# What Makes a Nanobody Fit a Bacterial Peroxiredoxin?

How does a small binder hold on to the surface of an enzyme? Here the target is a thioredoxin-dependent peroxiredoxin from Bacteria, one of a family that breaks down peroxides, and the sequence shown may be one domain of it. The binder is a nanobody. Every structure and every outcome below is computed; nothing was measured at the bench.

Target sequence: MKKIYLLFITLFTVLFQSNAQDVAQTANDINPLLIGQNIPEVLLKTADNKEVSLIDMVKKQPTVIVFYRGGWCPYCNKQLSGLGKISADLVEMGYQILAISPDKPENLQVTFEKHKMTYTLLSDSKMDAARKFGIAFQVDDATLEKYKSYNIDLVDASGNSHNQLPVPSVFFVDKTGEIKFEYVNPDYSVRISDSLLMSAAKSLLEEN

Starting nanobody: EVQLVESGGGLVQAGGSLRLSCVASGIDDDLYQMAWYRQPPGNERDWVATINDWGASYADSVKGRFTVSRDNAKNTLYLQMNSLEPEDTATYYCWDMLNDIWGQGTLVTVSS

Residues are numbered sequentially along each chain as shown, not by an antibody scheme. All substitutions are in the binder.

Where does the starting design sit? In the model, CDR2 places Trp54 among the target's Tyr68, Gly71, Leu80, Val110 and Phe112, a largely nonpolar patch. Beside it, Asn52 hydrogen-bonds to the backbone of the target's Gly71, and Asp53 to the target's Ser81. From CDR1, Asp29 forms a salt bridge with the target's Lys78, Tyr32 rests on Lys78 and Ser81, and Gln33 hydrogen-bonds to Asn77 and to the backbone of Trp72. CDR3 lays Met97 and Leu98 on the target's Pro74, while Trp95 meets Tyr150. This design is the first baseline.

## Round 1: p.Trp54Phe with p.Met97Phe

What happens if a CDR2 tryptophan and a CDR3 methionine both become phenylalanine?

Result: predicted affinity falls sharply, and the baseline stays. Trp54 had filled the nonpolar patch and Met97 had touched the target's Pro74. The model no longer settles on a dependable placement, so the new contacts can't be read. Both side chains change shape at once, and this round can't say which matters.

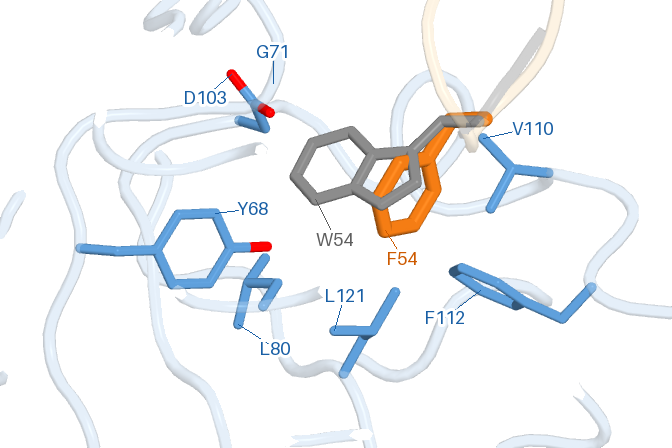
Close-up of p.Trp54Phe laid onto the earlier design's pose, with the old side chain in gray, the new one in orange and the target's Tyr68, Gly71, Leu80, Asp103, Val110, Phe112 and Leu121 in blue. Only one of the repeated predictions is pictured each time, with dashes for its possible hydrogen bonds; the description keeps to bonds found in a majority of the models.

## Round 2: p.Tyr32Trp with p.Trp54Phe

Suppose Met97 is left alone, and the CDR2 change is paired with a larger aromatic in CDR1. How does the design fare?

Result: it ranks far lower, so the baseline is unchanged. Tyr32 had rested on the target's Lys78 and Ser81, with Trp54 in its patch; again no reliable placement emerges. Tryptophan is bulkier than tyrosine and may crowd this spot, but the pairing leaves the blame shared.

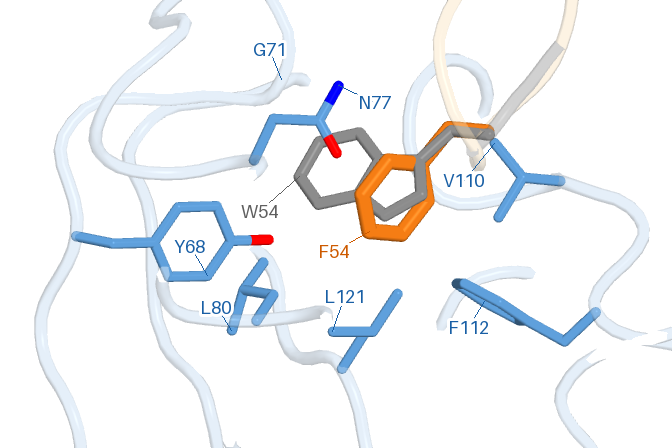
Close-up of p.Trp54Phe laid onto the earlier design's pose, with the target's Tyr68, Gly71, Asn77, Leu80, Val110, Phe112 and Leu121.

## Round 3: p.Met97Phe

What does the CDR3 substitution do by itself?

Result: computed binding goes down by a large margin, and the baseline holds. This time one residue carries the whole effect. Met97 had lain against the target's Pro74; with phenylalanine the model loses its confident placement. A likely reason is that a rigid ring can't adapt to the space a flexible methionine fills. This change alone could also account for the fall in round 1.

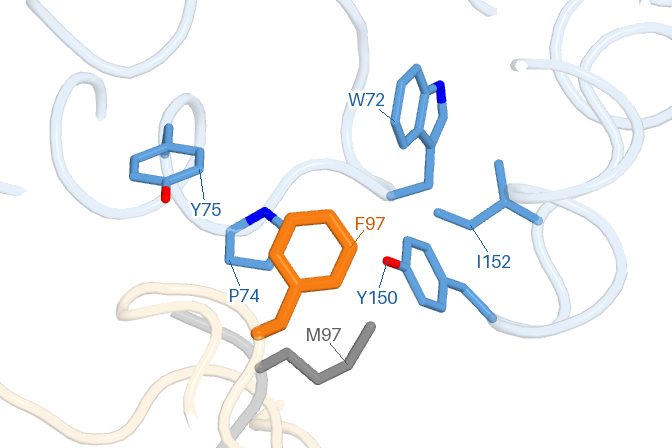
Close-up of p.Met97Phe, with the target's Trp72, Pro74, Tyr75, Tyr150 and Ile152.

## Round 4: p.Asp100Glu

Does it matter if an acidic residue late in CDR3 grows slightly longer?

Result: the predicted effect is neutral, and the baseline stays. Asp100 only grazes the target's Tyr150, and Glu100 only grazes Tyr150 and Lys146. The charge is kept at the edge of the interface, which probably explains why so little changes, even though Trp54 also gains contact with the target's Gln109.

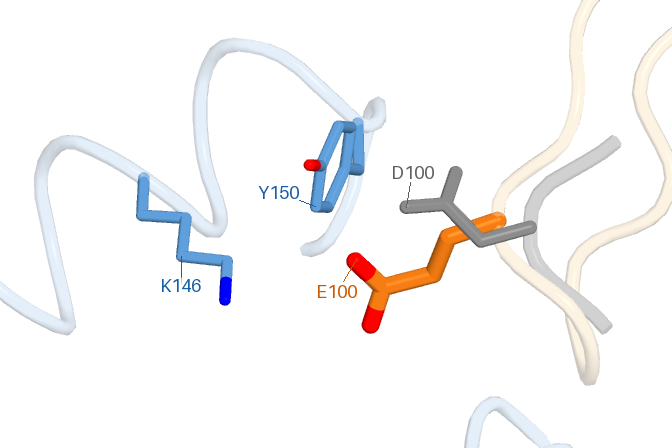
Close-up of p.Asp100Glu, with the target's Lys146 and Tyr150.

## Round 5: p.Gln33Leu with p.Trp54Phe

Can CDR1 give up a polar side chain while CDR2 takes a smaller aromatic?

Result: the pair is expected to help, and it becomes the new baseline. Gln33 had hydrogen-bonded to the target's Asn77 and the backbone of Trp72; Leu33 instead lies against Pro74 and Tyr150. Phe54 now meets Gly71, Trp72, Asn107 and Val110. The whole pose shifts: Tyr32 reaches the target's Pro74, Lys114 and His115, while Trp47 loses Asn151 and Asn52 loses the backbone of Gly71. With gains and losses mixed, the contacts don't explain the improvement, nor which substitution earns it.

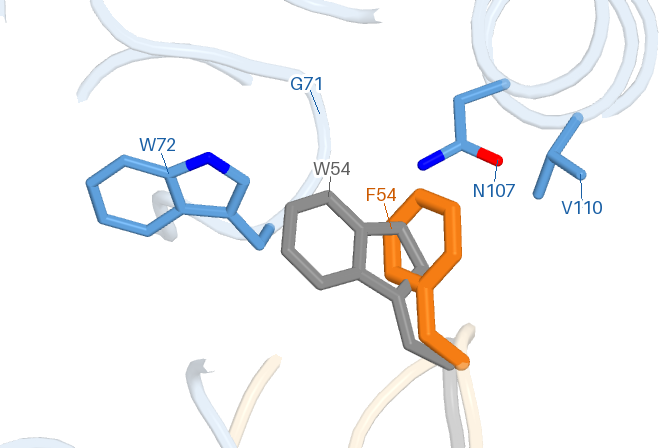
Close-up of p.Trp54Phe, the old binder laid onto the new pose, with the target's Gly71, Trp72, Asn107 and Val110.

## Round 6: p.Asp29Ala with p.Gly55Thr

What if CDR1 loses an acid and CDR2 trades its glycine for threonine?

Result: predicted affinity drops steeply; the baseline is kept. Asp29 had its salt bridge with the target's Lys78, and the backbone of Gly55 had hydrogen-bonded to Asn151. Neither can be traced in the variant, whose placement is uncertain. Threonine brings bulk where glycine had none, one possible cause, but the two changes aren't separated.

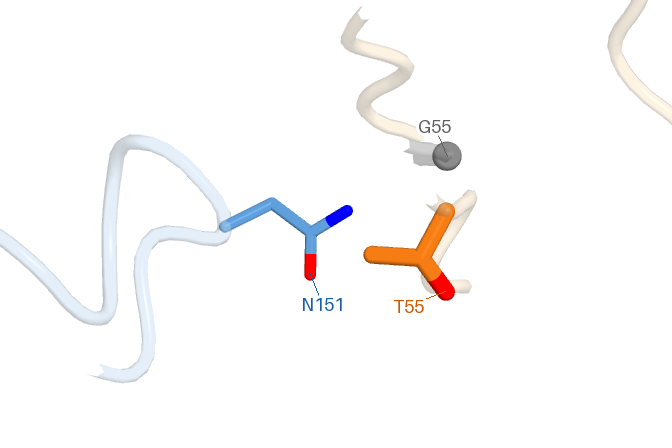
Close-up of p.Gly55Thr, with the target's Asn151.

## Round 7: p.Thr50Ile with p.Phe54Tyr

In CDR2, how does the design respond when threonine turns greasy and phenylalanine gains a hydroxyl?

Result: together they are expected to hurt badly, and the baseline remains. Thr50 had hydrogen-bonded to the backbone of the target's Ser149 and touched Tyr150; Phe54 had sat on Gly71, Trp72, Asn107 and Val110. Isoleucine's side chain can't hydrogen-bond, which may contribute, but tyrosine could be equally at fault.

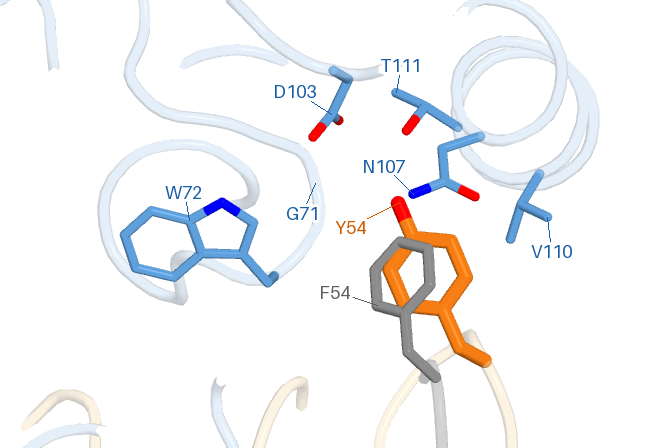
Close-up of p.Phe54Tyr, with the target's Gly71, Trp72, Asp103, Asn107, Val110 and Thr111.

## Round 8: p.Asp29Pro

Asp29 changes again, this time alone and to proline. What follows?

Result: the design ranks about level with the baseline, which is not replaced. The salt bridge with the target's Lys78 disappears, and Pro29 makes no lasting contact. A charge pair at the rim may be worth little here, perhaps because water already satisfies both charges. This shifts some suspicion in round 6 toward Gly55, although alanine at 29 was never tested alone.

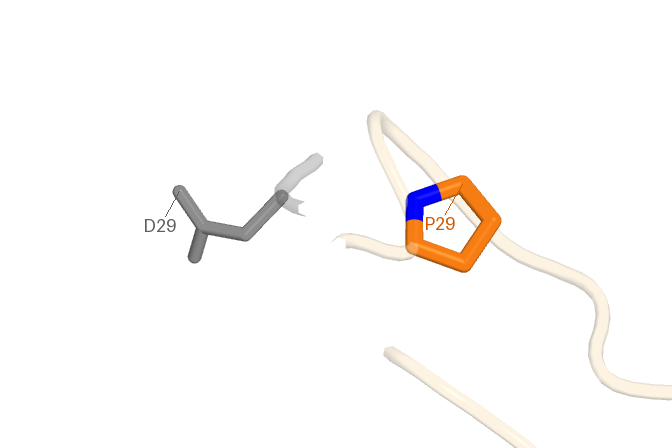
Close-up of p.Asp29Pro, the old binder laid onto the new pose, with no target residue close enough to be drawn.

## Round 9: p.Thr50His with p.Ser57Tyr

Can two small CDR2 residues be swapped for large ring-bearing ones?

Result: the predicted effect is strongly negative, and the baseline stands. Thr50 had bonded to the backbone of the target's Ser149, and Ser57 had hydrogen-bonded to Asn151. The variant finds no trustworthy placement. Added size in a close-fitting region is a reasonable suspect, with the share of each residue unknown.

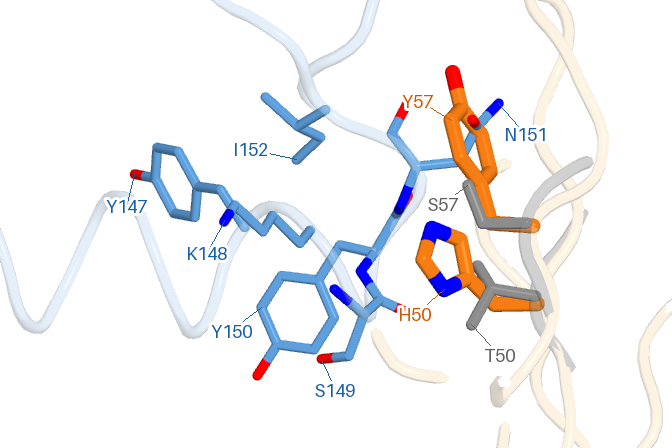
Close-up of p.Ser57Tyr and p.Thr50His laid onto the earlier design's pose, with the target's Tyr147, Lys148, Ser149, Tyr150, Asn151 and Ile152.

## Round 10: p.Tyr32Phe with p.Phe54Ala

What if Tyr32 loses its hydroxyl and Phe54 loses its ring?

Result: computed binding goes down a long way, leaving the baseline in place. Tyr32 had touched the target's Pro74, Asn77, Lys114 and His115, and Phe54 had covered Gly71, Trp72, Asn107 and Val110. Alanine is too small to cover that patch, so it may well be the costlier change, but the model can't confirm this.

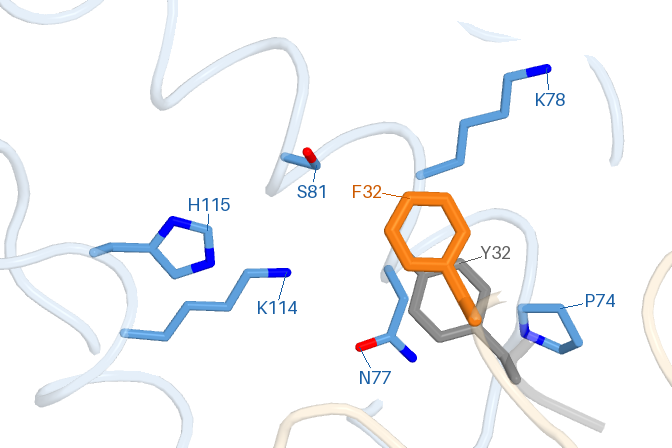
Close-up of p.Tyr32Phe, with the target's Pro74, Asn77, Lys78, Ser81, Lys114 and His115.

## Round 11: p.Asp29Val with p.Leu33Glu

How does CDR1 fare if its acid moves, in effect, from position 29 to position 33?

Result: the variant ranks far lower, and the baseline is retained. Leu33 had lain against the target's Pro74 and Tyr150, where a charged glutamate would probably be poorly accommodated. Since proline at 29 cost nothing clear, Glu33 is the likelier culprit, though valine isn't excluded.

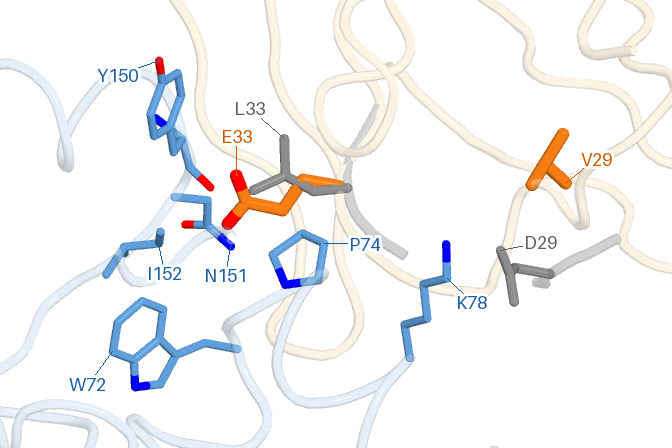
Close-up of p.Leu33Glu and p.Asp29Val laid onto the earlier design's pose, with the target's Trp72, Pro74, Lys78, Tyr150, Asn151 and Ile152.

## Round 12: p.Asn52Leu with p.Phe54Leu

Would two leucines serve CDR2 in place of an amide and an aromatic ring?

Result: they are expected to hurt severely; the baseline carries on. Asn52 had hydrogen-bonded to the target's Asn151 and to the backbone of Tyr150 and Asn151. Leucine can't replace those bonds, nor does it offer a flat ring at 54. Either loss could matter, and the two remain entangled.

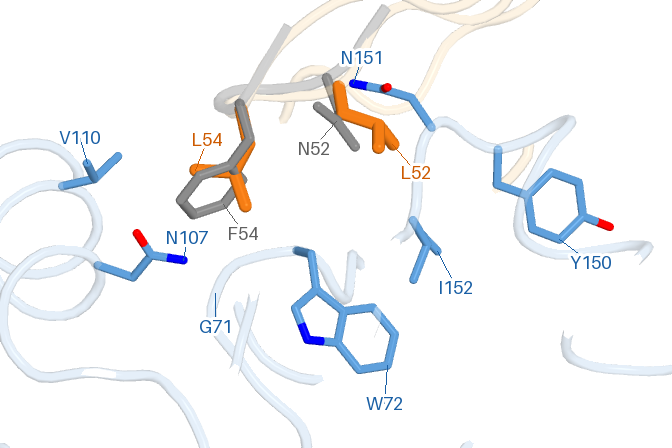
Close-up of p.Phe54Leu and p.Asn52Leu laid onto the earlier design's pose, with the target's Gly71, Trp72, Asn107, Val110, Tyr150, Asn151 and Ile152.

## Round 13: p.Leu98Val

How much can depend on shortening one CDR3 side chain?

Result: a great deal, since predicted affinity falls heavily and the baseline stays. Leu98 had touched the target's Pro74, Tyr75 and Lys78. Valine is nonpolar too, but shorter, so it probably fills this contact less well. No partner change clouds the result.

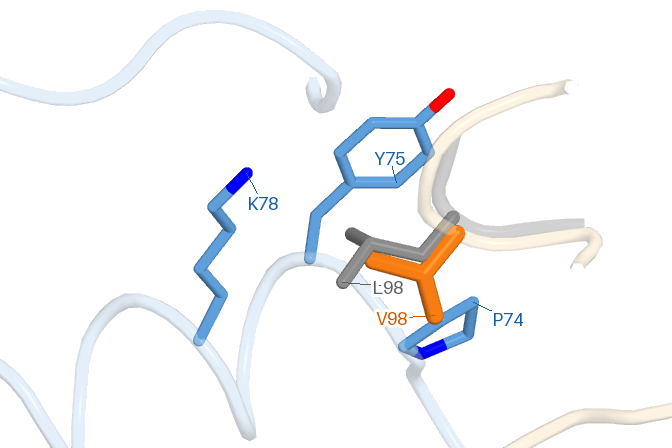
Close-up of p.Leu98Val, with the target's Pro74, Tyr75 and Lys78.

## Round 14: p.Phe54Trp with p.Asn99Asp

Does tryptophan suit position 54 in the current baseline, with Asn99 made acidic alongside it?

Result: the pair ranks much lower, and the baseline is kept. Trp54 still meets the target's Gly71, Trp72 and Val110 but loses Asn107. Residue 99 has no lasting contact before or after. The binder's Arg70 even moves away from the like-charged Lys114 of the target, which should not hurt. These contacts don't account for so large a fall.

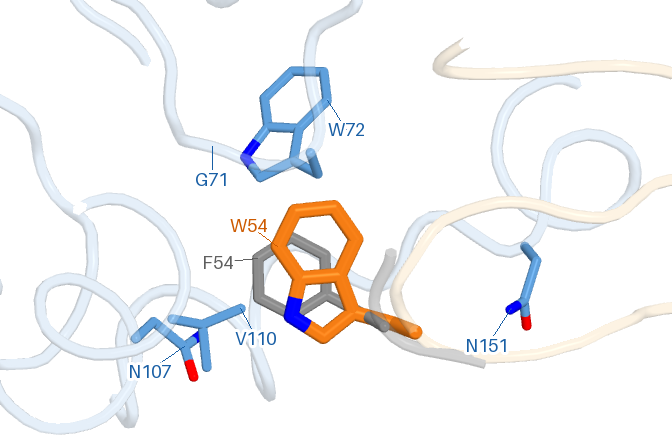
Close-up of p.Phe54Trp, with the target's Gly71, Trp72, Asn107, Val110 and Asn151.

## Round 15: p.Leu33Asn

What if the CDR1 leucine becomes a short amide?

Result: computed binding goes up, and this design becomes the new baseline. Leu33 had only nonpolar contact with the target's Pro74 and Tyr150. Asn33 hydrogen-bonds to Asn77 and to the backbone of Gly71 and Trp72, while still touching Pro74. The pose shifts too: Tyr32 trades Pro74, Lys114 and His115 for Ser81, Trp47 regains Asn151, and Asn52 regains the backbone of Gly71. The new polar bonds plausibly drive the gain.

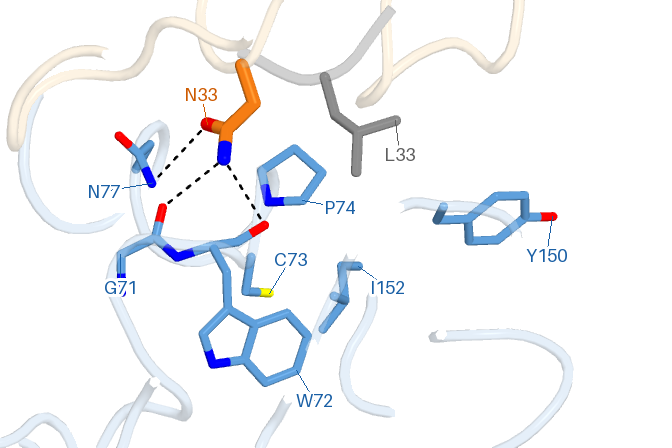
Close-up of p.Leu33Asn, with the target's Gly71, Trp72, Cys73, Pro74, Asn77, Tyr150 and Ile152.

## What does this target want from a binder?

The round 15 design is the overall best, and it is predicted to bind far better than the start. It differs by p.Gln33Asn and p.Trp54Phe.

Final nanobody: EVQLVESGGGLVQAGGSLRLSCVASGIDDDLYNMAWYRQPPGNERDWVATINDFGASYADSVKGRFTVSRDNAKNTLYLQMNSLEPEDTATYYCWDMLNDIWGQGTLVTVSS

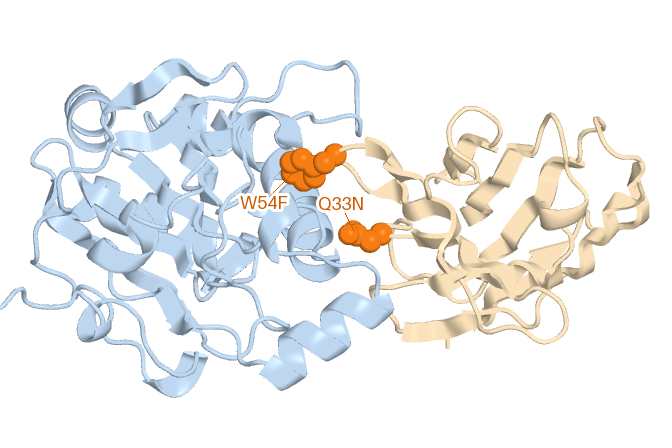
The whole final complex, with the target in pale blue, the binder in pale orange and the side chains that differ from the start as orange spheres.

Which positions carry the interface? The predictions favor a short amide at 33, where asparagine can bond to the target's Asn77 and the backbone of Gly71 and Trp72. Leucine is workable there but ranks lower; glutamate looks unwise, though it was tried only alongside another change.

At 54 they favor phenylalanine, which in the final model lies among the target's Gly71, Leu80, Leu108, Val110 and Leu121. Its value seems to depend on its neighbors, since it also appears in early variants that fell. Tyrosine, alanine, leucine and tryptophan all fared badly in its place, but always with a second substitution.

In CDR3, keep Met97 and Leu98: each failed a single, modest nonpolar swap, so shape seems to matter there as well as greasiness. In CDR2, caution favors keeping the small residues Thr50, Gly55 and Ser57 and the hydrogen-bonding Asn52, though none was tested alone. Tyr32 deserves the same care.

Where is there freedom? At the rim, Asp29 can become proline and Asp100 glutamate with little predicted change. The lesson the predictions favor is to match polar groups to the target's exposed backbone, fit the nonpolar patch snugly, and avoid added bulk or buried charge.